Mutating a helical minibinder against a thiol peroxidase

A phenylalanine on a strand of the thiol peroxidase from Vaginella massiliensis offers an aromatic surface amid loops and charged side chains. This protein is the target, and the binder is a 63-residue design with two helices. Structures and outcomes here are all computed predictions, with no affinity measured.

Target sequence: MEEMEQPIDVQITFKGEEVRTKGIFTRVGAFAHDFSLPDSNGKMISLSDFKGKKVVLNIFPKINTPVCAASVRKFNEEATKLTDTVVINISKDSQEEIANFCAAEGIDNVYTLSAANDNDFELNYGVGITTEPLEGLFARVVIVLNRRHEIFHQEVVPKIEQEPDYEKALAVLKEIE

Starting binder: MSRRERERERFRRLRRERFRELLRYLRFYIREYLRGNRSEYTREMIEILIRELIFLGEEMAAD

Folding the sequences together gives this model.
């Protein structure tokens, strides 16, 4: 008997192998859960700090890998072209790893936050991977919020080793308030 | 209707669709549970769906 279809979970793979999460599913049509996570300096940054601004959440497994790094660089560049918009990178990387990456790559137009010591973000967004080899890291997810922090776009990238659809996320940003 | 008003109406439609979809999935997993599929996955999905429906319902009531 074939494995049962997961009616609400997005099917995710890494190098052809199944990846499971703690129930990641589309949240378009919901308010974004608040969170408070440290930046590279330990300053706590909350989603609610940006009420009134549009937000892009760029969620990924590990910043020092080619695809994650590419996404951070792409959104860092795009942030210079956006008005009233904040980009927030979120991963399980330590504050030190984030600081080293951002300094080396010149990432200074976006917020980059560590969820290494936080369980609430992972639970509320369902992004935590439960299967090897990436257990404990996050799936690749891009979320776009309007100024009320309502979710208008969520991409769960089905092959974790592939980049997200930047053009679709940016197109949604142009359409929403 | 203003652009802001159109967006709020669009969001409310999306939220209603989301609510119906979550309810449909919850009914599916409850039926699986009652038919004897009492796996940890089924139980976790029921919990997750209930929690999300409560969160969504609270936001709908505040709106």
């Amino acid at each position: 008997m074939e494995e049962m279809e997961q009616p609400i979970d997005v099917q995710i793979t890494f190098k052809g192998e199944e990846v499971r999460t703690k129930g990641i599913f589309t949240r378009v049509g919901a308010f974004a859960h608040d969170f408070s996570l440290p930046d590279s300096n330990g300053k706590m940054i909350s989603l609610s700090d940006f009420k009134g601004k549009k937000v892009v959440l760029n969620i990924f497994p590990k910043i020092n890998t080619p695809v994650c790094a590419a996404s951070v660089r792409k959104f860092n560049e795009e942030a210079t072209k956006l008005t009233d918009t904040v980009v927030i990178n979120i991963s399980k990387d330590s504050q030190e790893e984030i600081a080293n990456f951002c300094a080396a790559e010149g990432i200074d137009n976006v917020y980059t936050l560590s969820a290494a010591n936080d369980n609430d973000f992972e639970l509320n967004y369902g992004v935590g991977i439960t299967t090897e080899p990436l257990e404990g890291l996050f799936a690749r997810v891009v979320i776009v919020l309007n100024r009320r922090h309502e979710i208008f776009h969520q991409e769960v990238v089905p092959k974790i080793e592939q980049e997200p659809d930047y053009e679709k996320a940016l197109a949604v940003l142009k359409e929403i308030e | 209707m203003s652009r802001r008003e159109r967006e709020r109406e669009r969001f409310r439609r999306l939220r209603r669709e989301r609510f119906r979809e979550l309810l449909r999935y919850l009914r599916f997993y409850i039926r699986e549970y009652l038919r004897g599929n009492r796996s940890e996955y089924t139980r976790e999905m029921i919990e997750i769906l209930i929690r999300e429906l409560i969160f969504l319902g609270e936001e709908m009531a505040a709106d």

At the outset, the binder's first helix lies against the target's Phe152, the loop around Gly29 and Pro7, while its second helix reaches the target's Phe31 and His33. Each step mutates the best binder so far, called the incumbent, and is compared with it.

Step 1 puts methionine in place of Arg18 in the first helix, which is predicted to be beneficial for binding. The arginine hydrogen-bonds to the backbone of the target's Thr26, whereas methionine lies against the target's Arg27, Gly29 and Ala30. A flexible, nonpolar side chain probably suits this stretch of small residues. The variant becomes the incumbent.

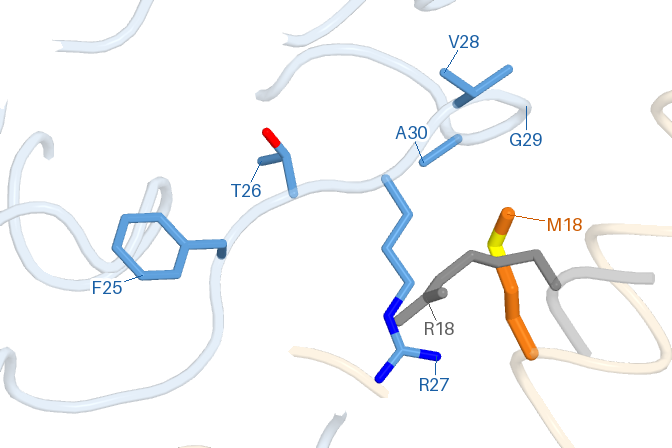
Methionine in place of Arg18 beside target residues Phe25 to Ala30, with the old side chain gray, the new one orange and the target's residues blue. Each close-up shows one of several predicted models, with close polar atoms joined by dashes; a bond that most other predictions lack is treated as absent in the text.

Step 2 brings methionine in place of Arg8, isoleucine in place of Arg24 and methionine in place of Glu44, after which the binder is expected to bind more weakly. Position 8 eases away from the target's like-charged Arg148, and position 24 has no lasting contact either way. Position 44 trades its salt bridge with the target's Lys22 for packing, a plausible cost, though the mutations cannot be separated.

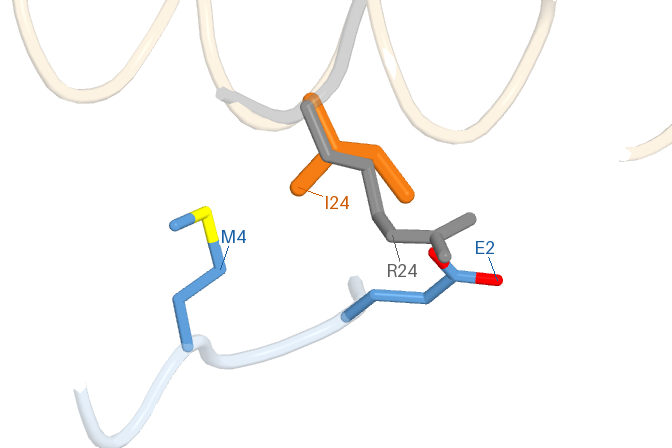
Isoleucine in place of Arg24 near the target's Glu2 and Met4, with the old binder superposed on the new pose.

Step 3 combines methionine in place of Arg24, threonine in place of Phe55 and glutamate in place of Asp63, and by the model's reckoning this is a weaker binder than the incumbent. None of the new side chains keeps hold of the target. The phenylalanine's packing against the target's Phe31 and His33 disappears, as does the hydrogen bond from the binder's Arg51 to the target's Asn124.

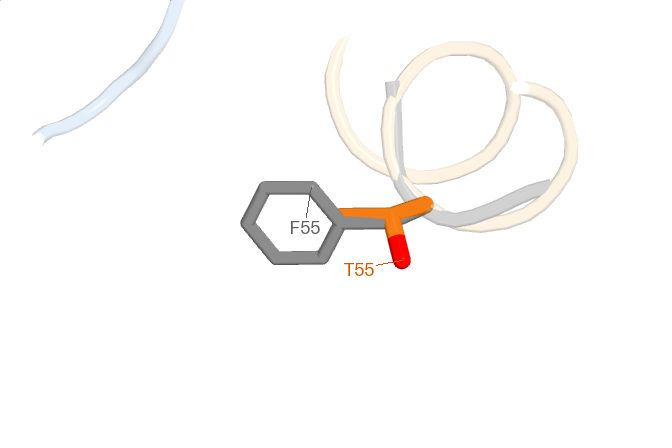
Threonine in place of Phe55, with the old binder superposed and no target residue near enough to draw.

In step 4, with valine in place of Phe11, the complex is predicted to form less readily. The ring spans the target's Gly29, Glu150 and Phe152, but valine reaches only Phe152. It seems too short to bridge loop and strand, and new packing elsewhere does not compensate.

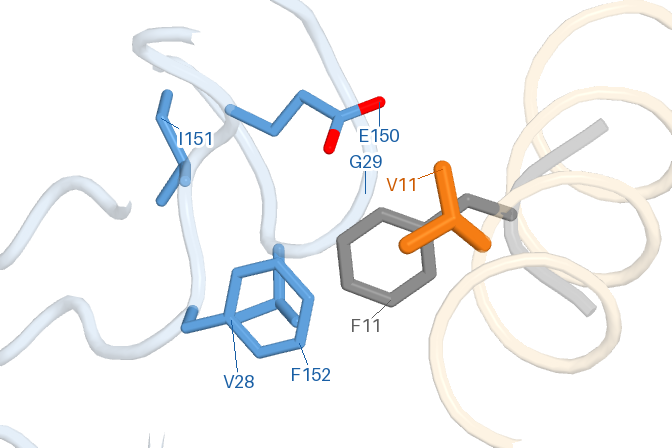
Valine in place of Phe11 among the target's Val28, Gly29, Glu150, Ile151 and Phe152.

Step 5 puts tryptophan in place of Arg15, and for predicted binding this is severely detrimental. The arginine rests against the target's Gly29, while the variant cannot be placed on the target with confidence. A rigid double ring may not fit so close to the loop, but that remains a guess.

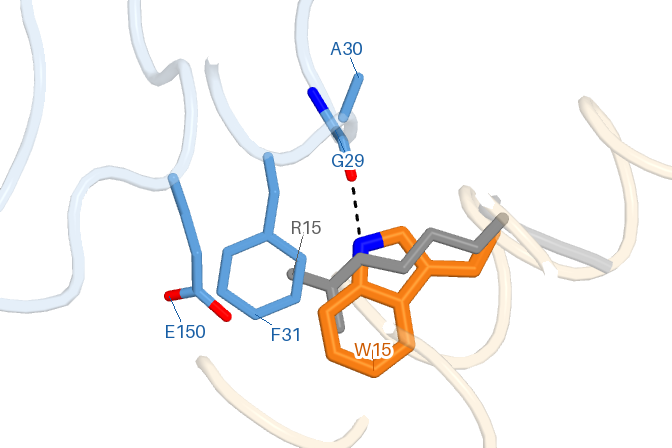
Tryptophan in place of Arg15 near the target's Gly29, Ala30, Phe31 and Glu150.

Following step 6, methionine in place of Glu59, the binder is expected to bind about as strongly as before. Both side chains lean on the target's Phe31, so simply making this contact greasier appears to add little. The incumbent stays.

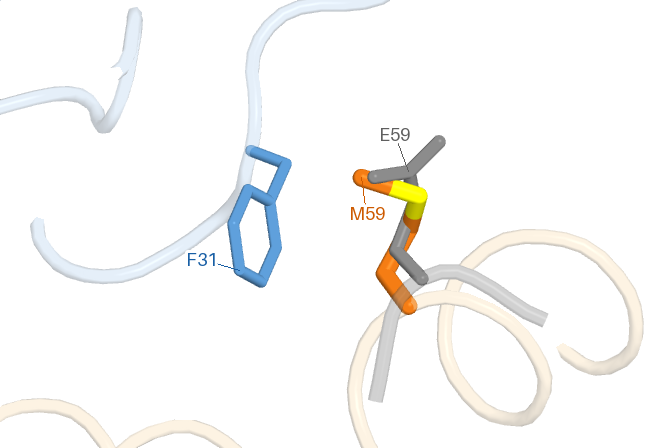
Methionine in place of Glu59 beside the target's Phe31.

Step 7 puts glutamine in place of Phe55, which the model reckons gives a weaker binder. Glutamine leaves the target's Phe31 and only grazes His33, and the binder's Arg51 and Glu52 lose their hydrogen bonds to the target's Asn124 and His33. Together with the threonine variant, this suggests that the ring both covers an aromatic patch and steadies its polar neighbors.

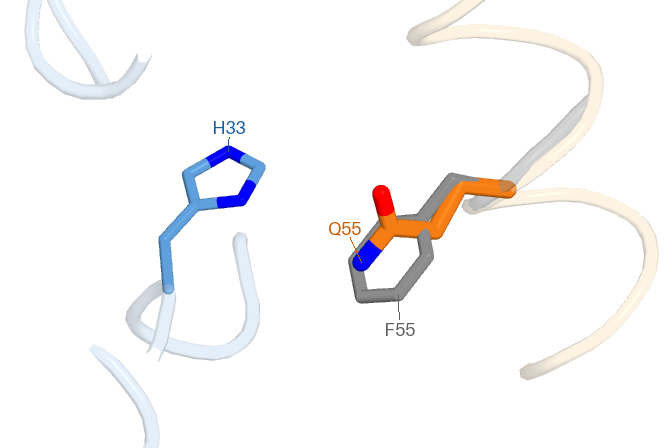
Glutamine in place of Phe55 near the target's His33, with the old binder superposed.

In step 8, with lysine in place of Glu59, the complex is predicted to form more readily. Lysine also rests on the target's Phe31, but the pose shifts, bringing the binder's Leu14 against the target's Gly29 and the binder's Arg15 near the target's Arg148. Since methionine makes no clear difference here, the positive charge may matter, though the contacts do not show how. This variant becomes the incumbent.

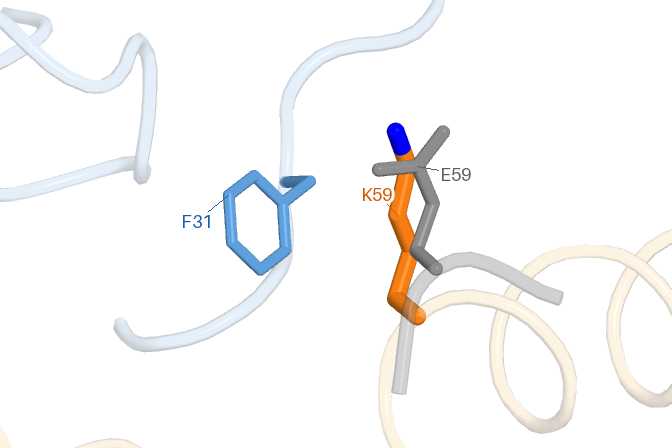
Lysine in place of Glu59 beside the target's Phe31.

Step 9 puts threonine in place of Arg51, which is detrimental to modelled binding. The arginine hydrogen-bonds to Asn124 on a target helix, and threonine, presumably too short, finds no partner.

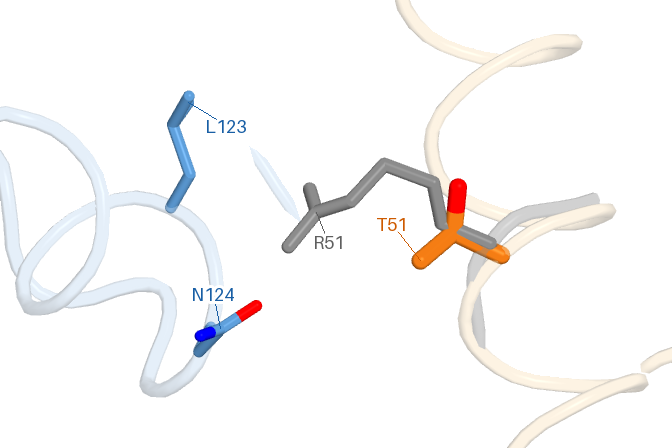
Threonine in place of Arg51 near the target's Leu123 and Asn124.

Step 10 brings glutamine in place of Arg4, aspartate in place of Glu7 and valine in place of Lys59, after which predicted binding is weaker. Position 4 loses a salt bridge with the target's Glu177, while positions 7 and 59 still touch the target's Phe152 and Phe31, respectively. The lost positive charges could be responsible, but no mutation is isolated.

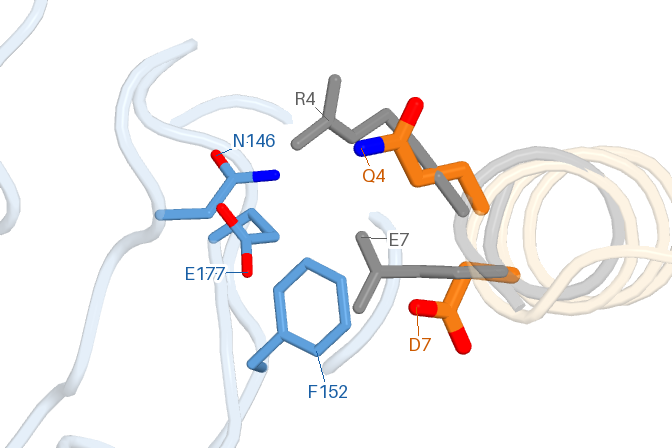
Aspartate in place of Glu7 and glutamine in place of Arg4 near the target's Asn146, Phe152 and Glu177.

Step 11 puts arginine in place of Glu44, and by the model's reckoning the variant is a far weaker binder. The salt bridge to the target's Lys22 is gone. In a shifted pose, arginine instead meets the target's Asn119 backbone, Asp120 and Leu123. As in step 2, losing the acid opposite Lys22 looks costly, and a new salt bridge to Asp120 does not repay it.

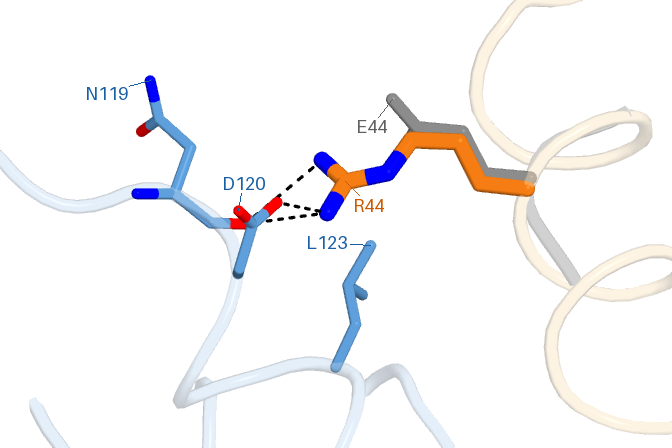
Arginine in place of Glu44 by the target's Asn119, Asp120 and Leu123, with the old binder superposed.

In step 12, with tyrosine in place of Phe28, histidine in place of Tyr41 and glutamine in place of Glu47, the complex is predicted to form more readily. Phenylalanine touches only the target's Glu5, whereas tyrosine lies along the loop from Met4 to Pro7. Positions 41 and 47 stay off the interface, and the binder's Arg3 and Glu7 gain backbone hydrogen bonds at the target's C-terminus. The tyrosine is a tempting explanation, but is not tested alone. All three mutations pass into the new incumbent.

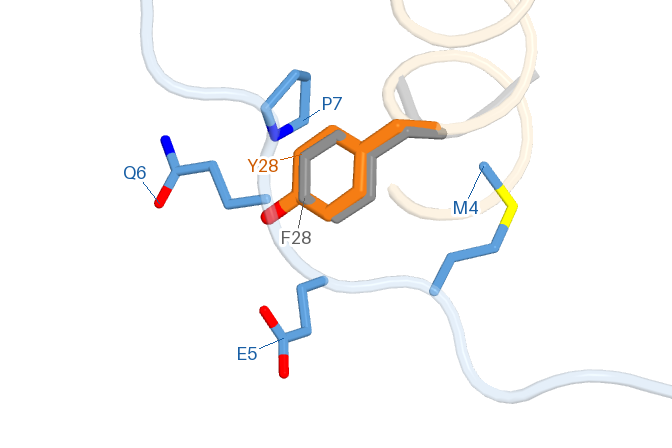
Tyrosine in place of Phe28 along the target's Met4, Glu5, Gln6 and Pro7, with the old binder superposed.

Step 13 puts phenylalanine in place of Arg24, which is computed to be detrimental to binding. Arginine only brushes the target's Met4 and Pro7, and the ring makes no lasting contact. The cost may be indirect, since the binder's Tyr25 lets go of the target's Ile24 and Arg27.

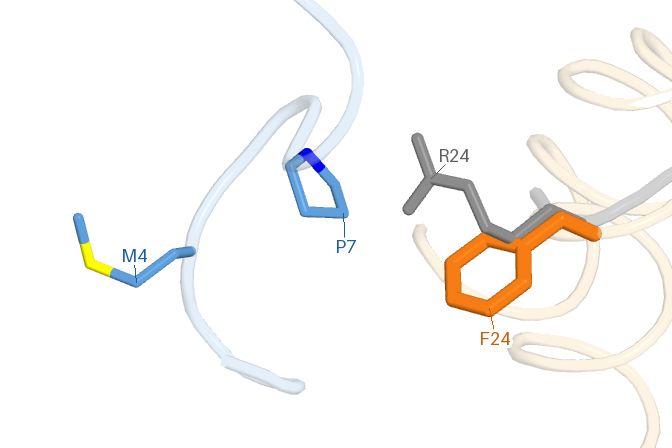
Phenylalanine in place of Arg24 near the target's Met4 and Pro7.

Step 14 brings lysine in place of Arg4, tyrosine in place of Phe11 and tyrosine in place of Arg27, after which the binder is expected to bind far more weakly. Lysine forms a salt bridge with the target's Glu177, and Tyr11 keeps the phenylalanine's partners. However, position 27 leaves the target's Met4, the pose moves, and the binder's Arg3 releases the target's C-terminus. The contacts do not single out a culprit.

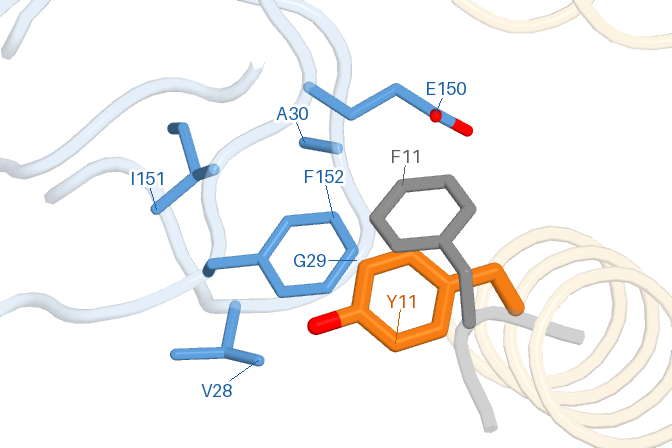
Tyrosine in place of Phe11 between the target's Val28 to Ala30 and Glu150 to Phe152.

Step 15 combines valine in place of Glu7, methionine in place of Arg8 and glutamine in place of Tyr28, and the model rates it about as good a binder as the incumbent. Valine keeps only the contact with the target's Phe152, and glutamine leaves the target's N-terminal loop. Removing Arg8 from beside the target's Arg148, along with fresh packing in a shifted pose, may offset these losses. The incumbent stays.

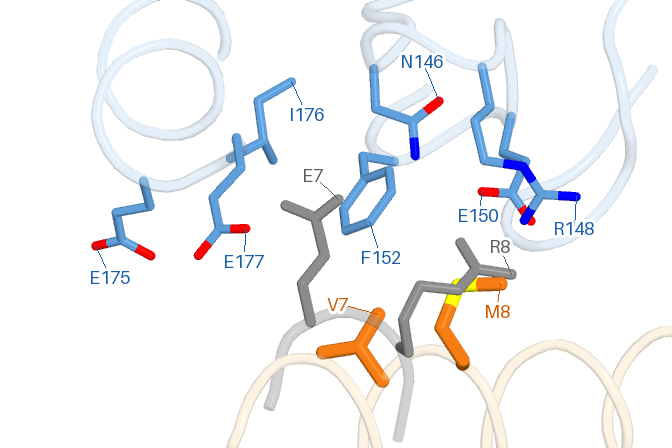
Valine in place of Glu7 and methionine in place of Arg8 near the target's Asn146, Arg148, Glu150, Phe152 and Glu175 to Glu177.

In step 16, with isoleucine in place of Leu22, tryptophan in place of Tyr29 and lysine in place of Arg51, the complex is predicted to form less readily. Position 22 moves from the target's Arg27 to Ile24, tryptophan settles on the target's Gln6, and lysine preserves the bond to the target's Asn124. The binder's Arg3 and Glu7 lose contacts at the target's C-terminus, but these local changes do not explain why.

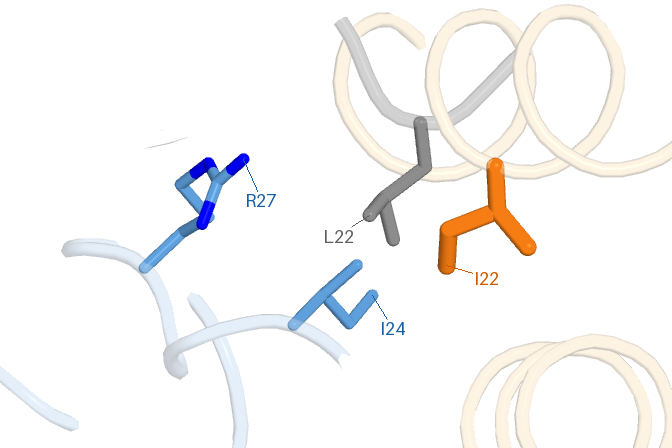
Isoleucine in place of Leu22 near the target's Ile24 and Arg27.

The best design is the incumbent from step 12, carrying Met18, Tyr28, His41, Gln47 and Lys59. Its modelled interface is confident, and its predicted binding is far better than that of the start.

Final binder: MSRRERERERFRRLRREMFRELLRYLRYYIREYLRGNRSEHTREMIQILIRELIFLGEKMAAD

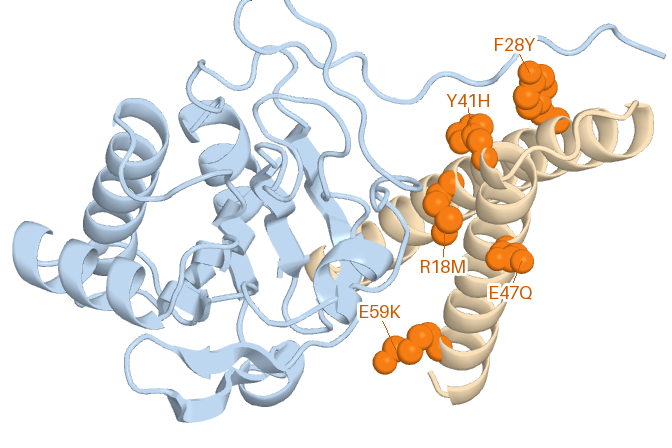
The whole final complex, with the target pale blue, the binder pale orange and side chains that differ from the start as orange spheres.

Against this target, the predictions favor nonpolar packing at the center: the binder's Phe11 across the target's Gly29 and Phe152, its Met18 along the target's Arg27 to Ala30, and its Phe55 on the target's Phe31 and His33. Around these they favor an acid at binder position 44 facing the target's Lys22, a long hydrogen-bond donor at 51 reaching the target's Asn124, and lysine at 59. The binder's Tyr28 and Glu7 engage the target's two ends, though the case for them is weaker because a variant lacking both holds level.

The predictions disfavor shrinking Phe11, replacing Phe55 with a polar residue, shortening Arg51, reversing the charge at 44, and putting bulky rings in place of Arg15 or Arg24.